Biochemist: The target is the colanic acid capsular biosynthesis activation protein of Proteus mirabilis, and the design is a 63-residue minibinder.

Target sequence: MKILIIDECYFTRNGIRHFFLKKNVRHEIIDMSSIEEANHYINNSMPDIIFIDLTKYCREVAHCQHLQYFFSLTQECRLYLYIDANYPDKDRPIALTNNCFILAKRVLPWVLERTSTLTSRCQVFFPHL

Starting design: MTEKELFKEKAEEVKKYLDTDSEKAMEVIRELAKQSEKIAILLFLAYLSAIEGGDYEEFLDQI

Computed backbone of the complex, before any changes:
């Protein structure tokens, strides 16, 4: 699978990368520190999964236009949106749609364990509604 | 109905629950997602901004 990671935190990007490569070294991992940088990349190739840290962007409306493009991609890729904040107060991802999931940053390990195995046997649905 | 009109309608609905019921706020956003995933995610960002100490109304005005 091709995975795009958008997060300012090097350690989080590297952690996600290692989770995927541990399961399959053939995963193509692309990581970027900003949504603006990612916009330049995405025009050339569509990833299978996108991870976005929303923590910064919930306070900076000026980035909303860059984000809006990624939010329109749910028909073509799986989107994981995470935030280091008080909400969502859940130990599991919240399915907004079949292809868009919202989670607290602390839930990332749970998601990574389940998504890093999806390359050949993608049948796992998170509970939703 | 335009996307902007739909967004504003659902934003008023979410506003009722900002301080009191996060589960209901998320239900409004999830129902919106059945109509427009993009607008639902934008409303989710507005909601997150409010609970992180931002100004919900100011955020909405810039969408």

How does the binder sit?

Structural biologist: All structures and outcomes here are computed predictions, so real binding may differ. The binder's third helix lays I41, F44, L45 and L48 against a largely hydrophobic target surface that includes L54, F71, L81, I83 and I102. Helices 2 and 4 add flanking contacts, and binder E23 and E52 form salt bridges with target K90 and R59, respectively.

Biochemist: Call the best design so far the baseline. What does I63V do at the binder's tail, which has no steady target contact?

Structural biologist: Computed binding is about the same. Valine finds no steady partner either, and the baseline stays.

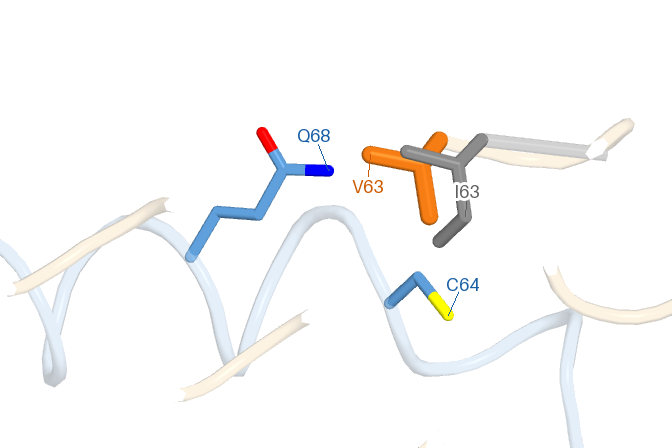
I63V near target C64 and Q68, with the old side chain gray, the new one orange and target residues blue. Here and below, any dashes link polar atoms that lie close in one sampled model; the text counts only contacts that most of the models share.

Biochemist: And I51V, where the helix 3 isoleucine rests against target Y87?

Structural biologist: There is no appreciable predicted change, so I51 stays. Valine only grazes the ring, which suggests this contact contributes little.

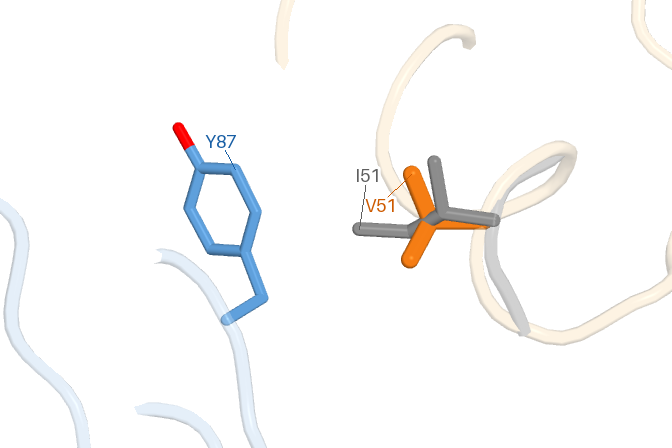
I51V beside target Y87.

Biochemist: Binder Y47, a turn earlier, also meets target Y87. What about Y47I?

Structural biologist: That is a predicted loss. The variant cannot be placed reliably on the target, so contacts offer no explanation. Perhaps Y87 favors an aromatic partner here.

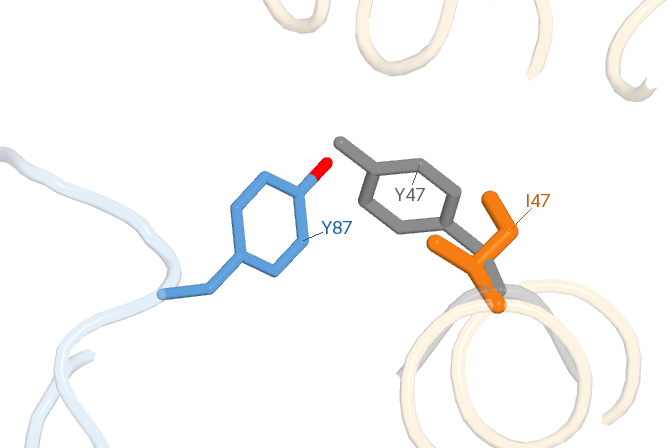
Y47I next to target Y87.

Biochemist: Take R30Y/E37K/F44I. In helix 2, R30 touches target L96; in helix 3, E37 hydrogen-bonds to target T74 and T97, and F44 meets target Y87 and I102.

Structural biologist: Computed binding holds about level, and the mutations are not kept. Y30 covers target I94 and L96, K37 hydrogen-bonds to target N99 and the backbone of T74 and Q75, and I44 touches target L96 and I102. Binder L42 and L45 lose target F71, so gains and losses may cancel.

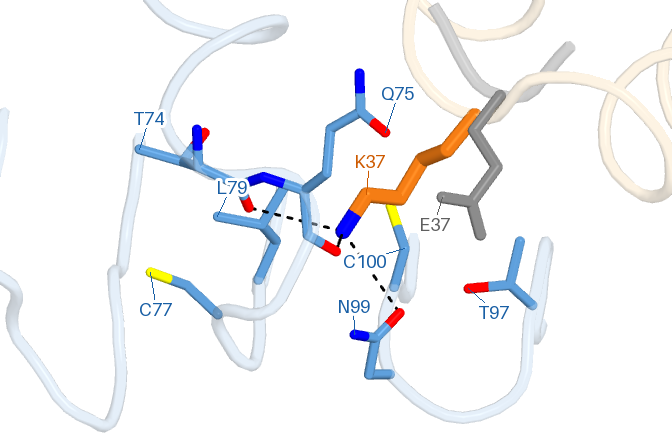
E37K among target T74, Q75, T97 and N99.

Biochemist: In helix 3, I41 sits among target F71, L81 and C100. How does I41T fare?

Structural biologist: It is predicted to bind far worse, with no dependable placement. Threonine is smaller and polar, so it probably underfills this greasy pocket and buries a hydroxyl without a partner.

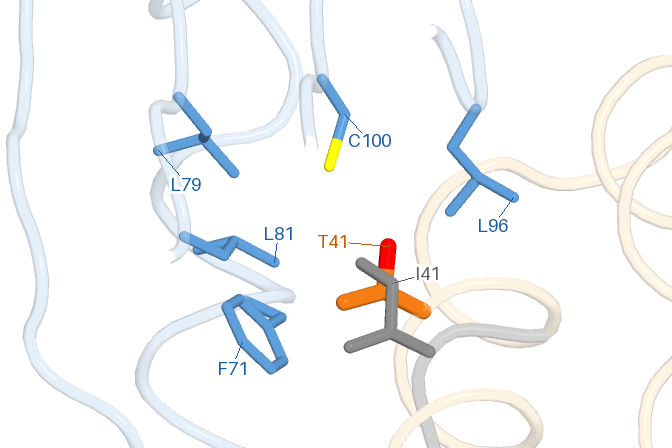
I41T with target F71, L81 and C100.

Biochemist: What about the same mutation within K38R/I41T/E52M? On that helix, K38 touches target F71, while E52 pairs with target R59 and hydrogen-bonds to the backbone of N86.

Structural biologist: Computed binding goes down, though less steeply than with I41T alone. The pose is again uncertain, so I cannot say why the loss is smaller.

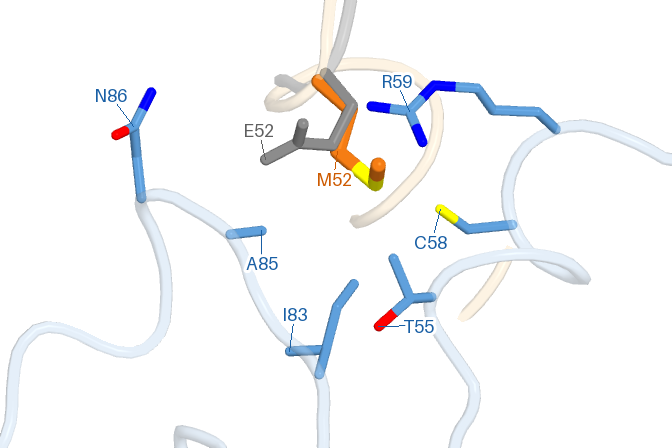
E52M near target R59, A85 and N86, with the variant laid onto the earlier design's pose.

Biochemist: Consider Y47W/L48R. Both old residues contact target Y87, and L48 also reaches target C58 and I83.

Structural biologist: This gives a large predicted gain and becomes the baseline. W47 and R48 both lie against target Y87, while binder R30 picks up target I94 and binder K38 picks up target Q68. A broad indole and a flat, charged guanidinium can each suit an aromatic ring, which may be the reason, but their contributions are not separated here.

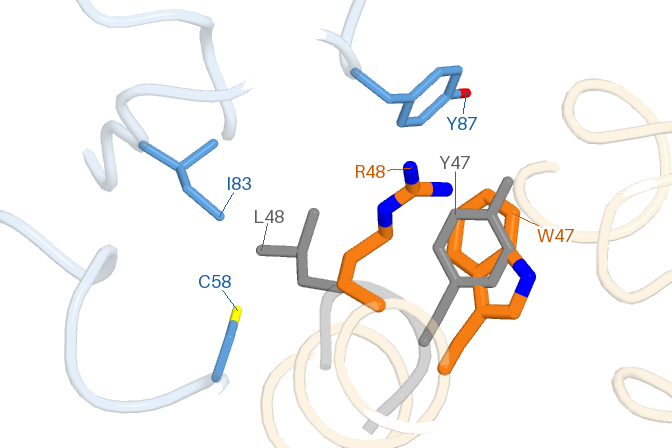
Y47W/L48R with target C58, I83 and Y87.

Biochemist: What does A33L/L45Y do? In helix 2, A33 touches target L96, and in helix 3, L45 touches target L54 and Y57.

Structural biologist: Computed binding goes down sharply, and no trustworthy pose emerges. Both mutations add bulk where the surfaces already meet, so crowding at either is plausible.

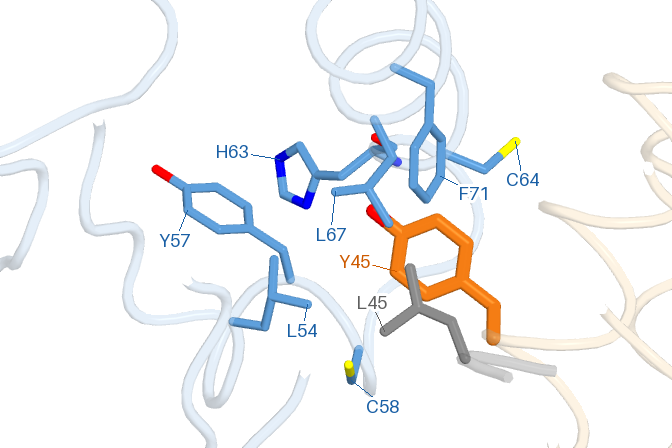
L45Y amid target L54, Y57, C58 and L67.

Biochemist: And M26F/I29V/E58K? In helix 2, M26 contacts target I94 and I29 brushes target L96; in helix 4, E58 rests on target V61.

Structural biologist: The variant is predicted to bind worse. F26 reaches both I94 and L96 on the target, and V29 still brushes L96, but K58 hardly meets V61. Binder R30 loses target I94, and binder F59 loses target C64. Those losses may outweigh the added packing.

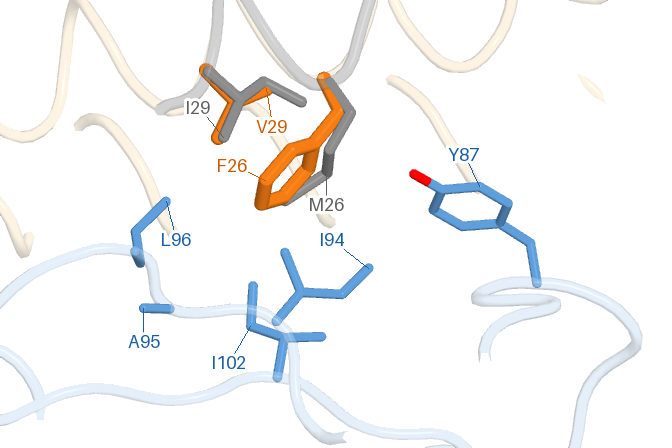
M26F/I29V near target Y87, I94 and L96.

Biochemist: How about I41F/F44Y? I41 occupies the pocket of target F71, L81 and C100, and F44 lies against target Y87 and I102.

Structural biologist: The predicted loss is large, leaving no reliable contacts to read. Phenylalanine may overfill the pocket, or the tyrosine hydroxyl may be costly to bury.

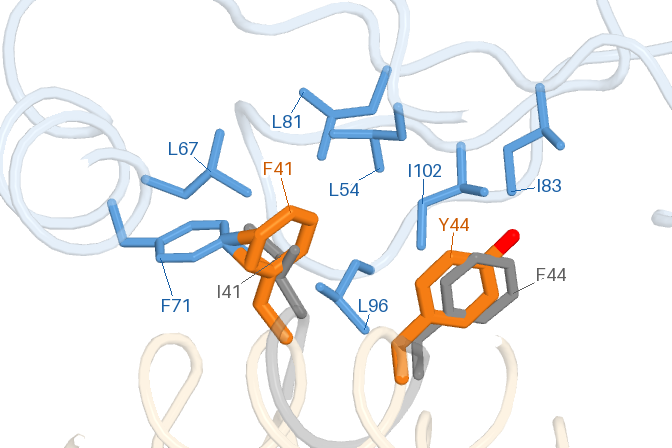
I41F/F44Y with target F71, L81 and I102.

Biochemist: In the baseline, L42 skims target C64 and F71, R48 lies on target Y87, and E58 meets target V61. What follows from L42R/R48I/E58Y?

Structural biologist: Computed binding goes down a long way. R42 only skims target F71, and Y58 has no steady partner. I48 touches target C58, I83 and Y87, as the original leucine did. Losing arginine there may matter, but so may a new charge beside the hydrophobic patch.

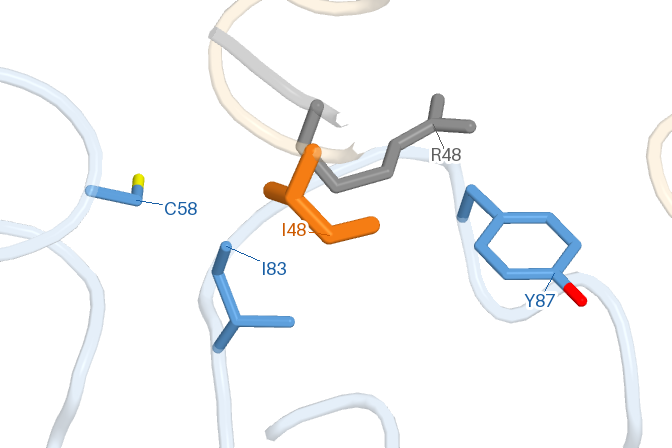
R48I beside target C58, I83 and Y87.

Biochemist: What about R30Y/F59D? R30 touches target I94 and hydrogen-bonds to the backbone of A95, while F59 in helix 4 covers target V61 and C64.

Structural biologist: It is predicted to bind far worse. Y30 lies against target I94 and L96, D59 makes no lasting contact, and binder E23 loses its salt bridge to target K90. R30Y appeared earlier in a neutral combination, so I suspect the swap of a hydrophobic ring for a charge at 59, though it is not isolated.

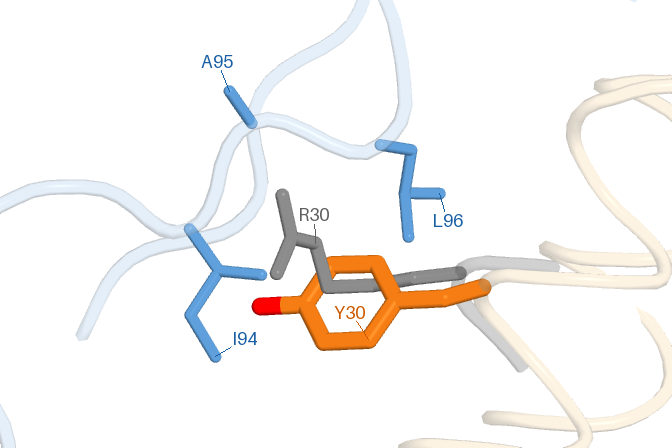
R30Y alongside target I94, A95 and L96.

Biochemist: Take S49Y/Q62S/I63V. S49 in helix 3 hydrogen-bonds to the backbone of target C58. Q62 in helix 4 touches target V61 and C64, and its backbone bonds to target Q68, which I63 grazes.

Structural biologist: Computed binding goes up, and all three mutations join the baseline. Y49 spreads across target C58, R59, E60 and V61, while S62 and V63 make only glancing contacts. The tyrosine's wider coverage is the likeliest reason, since I63V alone changed little, but Q62S could contribute.

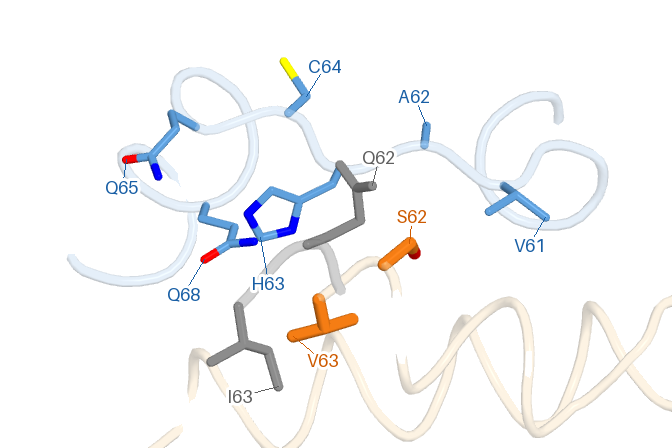
Q62S/I63V near target V61, A62, H63 and Q68.

Biochemist: Binder R48 now contacts target C58 and Y87. What does R48K do?

Structural biologist: It brings a large predicted loss. Lysine only brushes target I83, A85 and Y87, and neighboring binder Y49 loses target C58 and E60. Positive charge alone seems insufficient; arginine's reach and flat end probably matter.

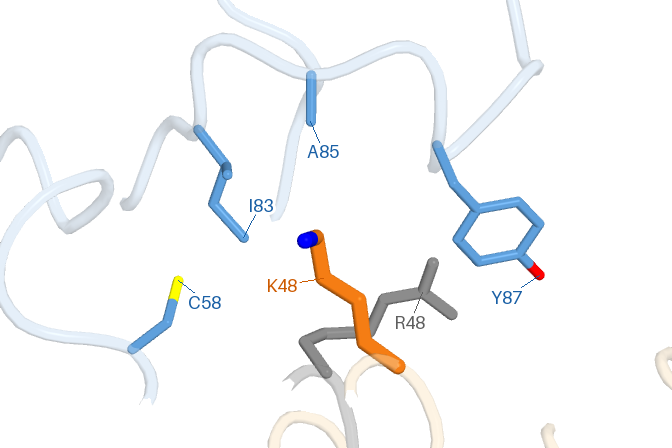
R48K with target C58, I83, A85 and Y87.

Biochemist: And K8L, in helix 1, where the lysine has no steady target contact?

Structural biologist: Predicted binding is essentially unchanged, so K8 stays. Leucine is likewise away from the interface.

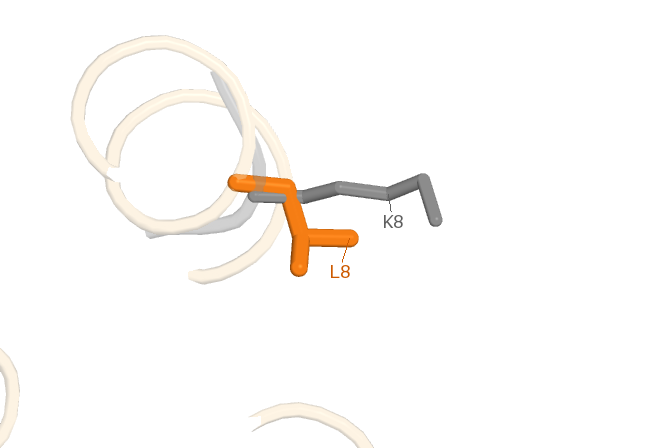
K8L, with no target residue close enough to draw.

Biochemist: What happens with I41V/Y49H/S62T? I41 is in its pocket, Y49 spans target C58 through V61, and S62 grazes target V61, A62 and H63.

Structural biologist: That variant is predicted to bind worse. V41 keeps target F71 and L81 but loses C100. H49 retreats to target C58, bonding to its backbone, and T62 settles on target V61. Reduced coverage at 41, 49 or both may be responsible.

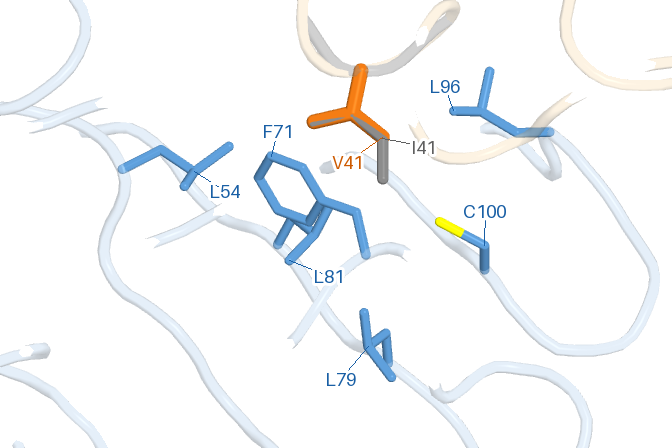
I41V among target F71, L81 and C100.

Biochemist: Early in helix 3, E37 still hydrogen-bonds to target T74 and T97. How does E37Q fare?

Structural biologist: It is a predicted gain and enters the baseline. Q37 keeps the bond to target T97, gives up T74 and touches C100. Binder K38, A40 and L42 gain target S72, L96 and L67, respectively, although binder L42 and L45 lose target F71. A neutral amide is probably easier than a carboxylate to tuck beside the hydrophobic pocket.

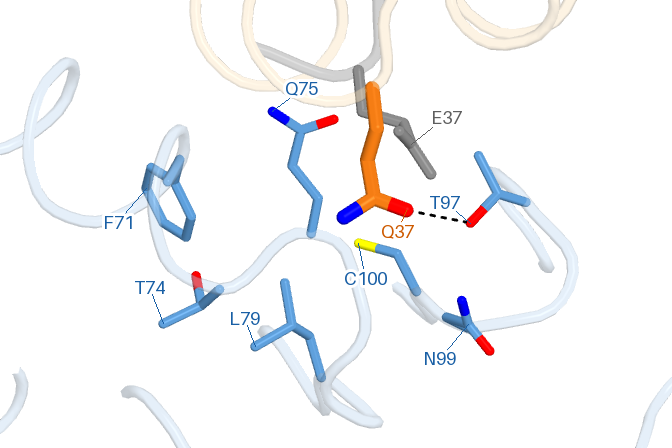
E37Q near target T74, T97 and C100.

Biochemist: Binder L42 now rests against target L67 and Q68. What about L42V?

Structural biologist: Computed binding stays about where it is, and leucine is retained. Valine only grazes target Q68, suggesting that close packing here is dispensable.

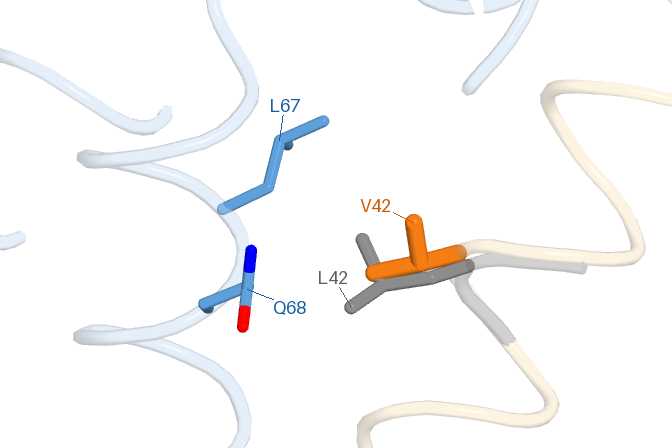
L42V beside target L67 and Q68.

Biochemist: Which design comes out best overall?

Structural biologist: The one carrying E37Q/Y47W/L48R/S49Y/Q62S/I63V. It is predicted to bind far better than the start, with a confidently modelled interface.

Final sequence: MTEKELFKEKAEEVKKYLDTDSEKAMEVIRELAKQSQKIAILLFLAWRYAIEGGDYEEFLDSV

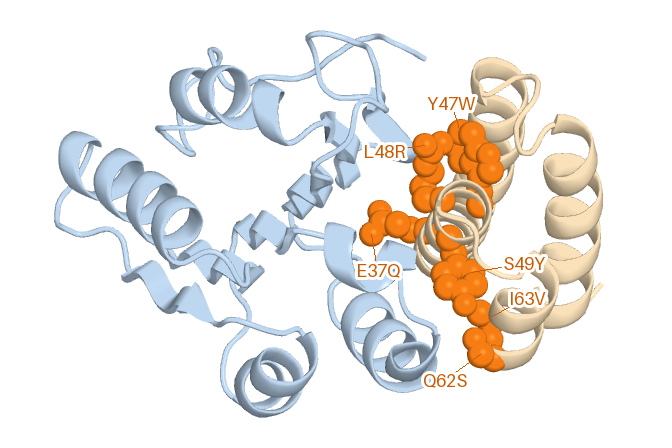
The whole final complex, with the target pale blue, the binder pale orange and side chains that differ from the start as orange spheres.

Biochemist: So what does this target want from a binder?

Structural biologist: The predictions favor an interface carried by helix 3. At its center, binder I41 fills the pocket of target F71, L81 and C100, supported by hydrophobic F44 and L45 on the binder. Against target Y87, they favor an aromatic residue at 47 and arginine at 48, which lysine does not replace. The best design also has a neutral hydrogen-bonding glutamine at 37, facing target T97, and a broad tyrosine at 49, covering target C58 through V61.

The clearest things to avoid are threonine at 41, isoleucine at 47 and lysine at 48. Combined mutations also caution, less firmly, against resizing 41, enlarging 33, 44 or 45, and putting a charge at 59. Binder positions 8, 42, 51 and 63 accept the aliphatic replacements described with little predicted effect.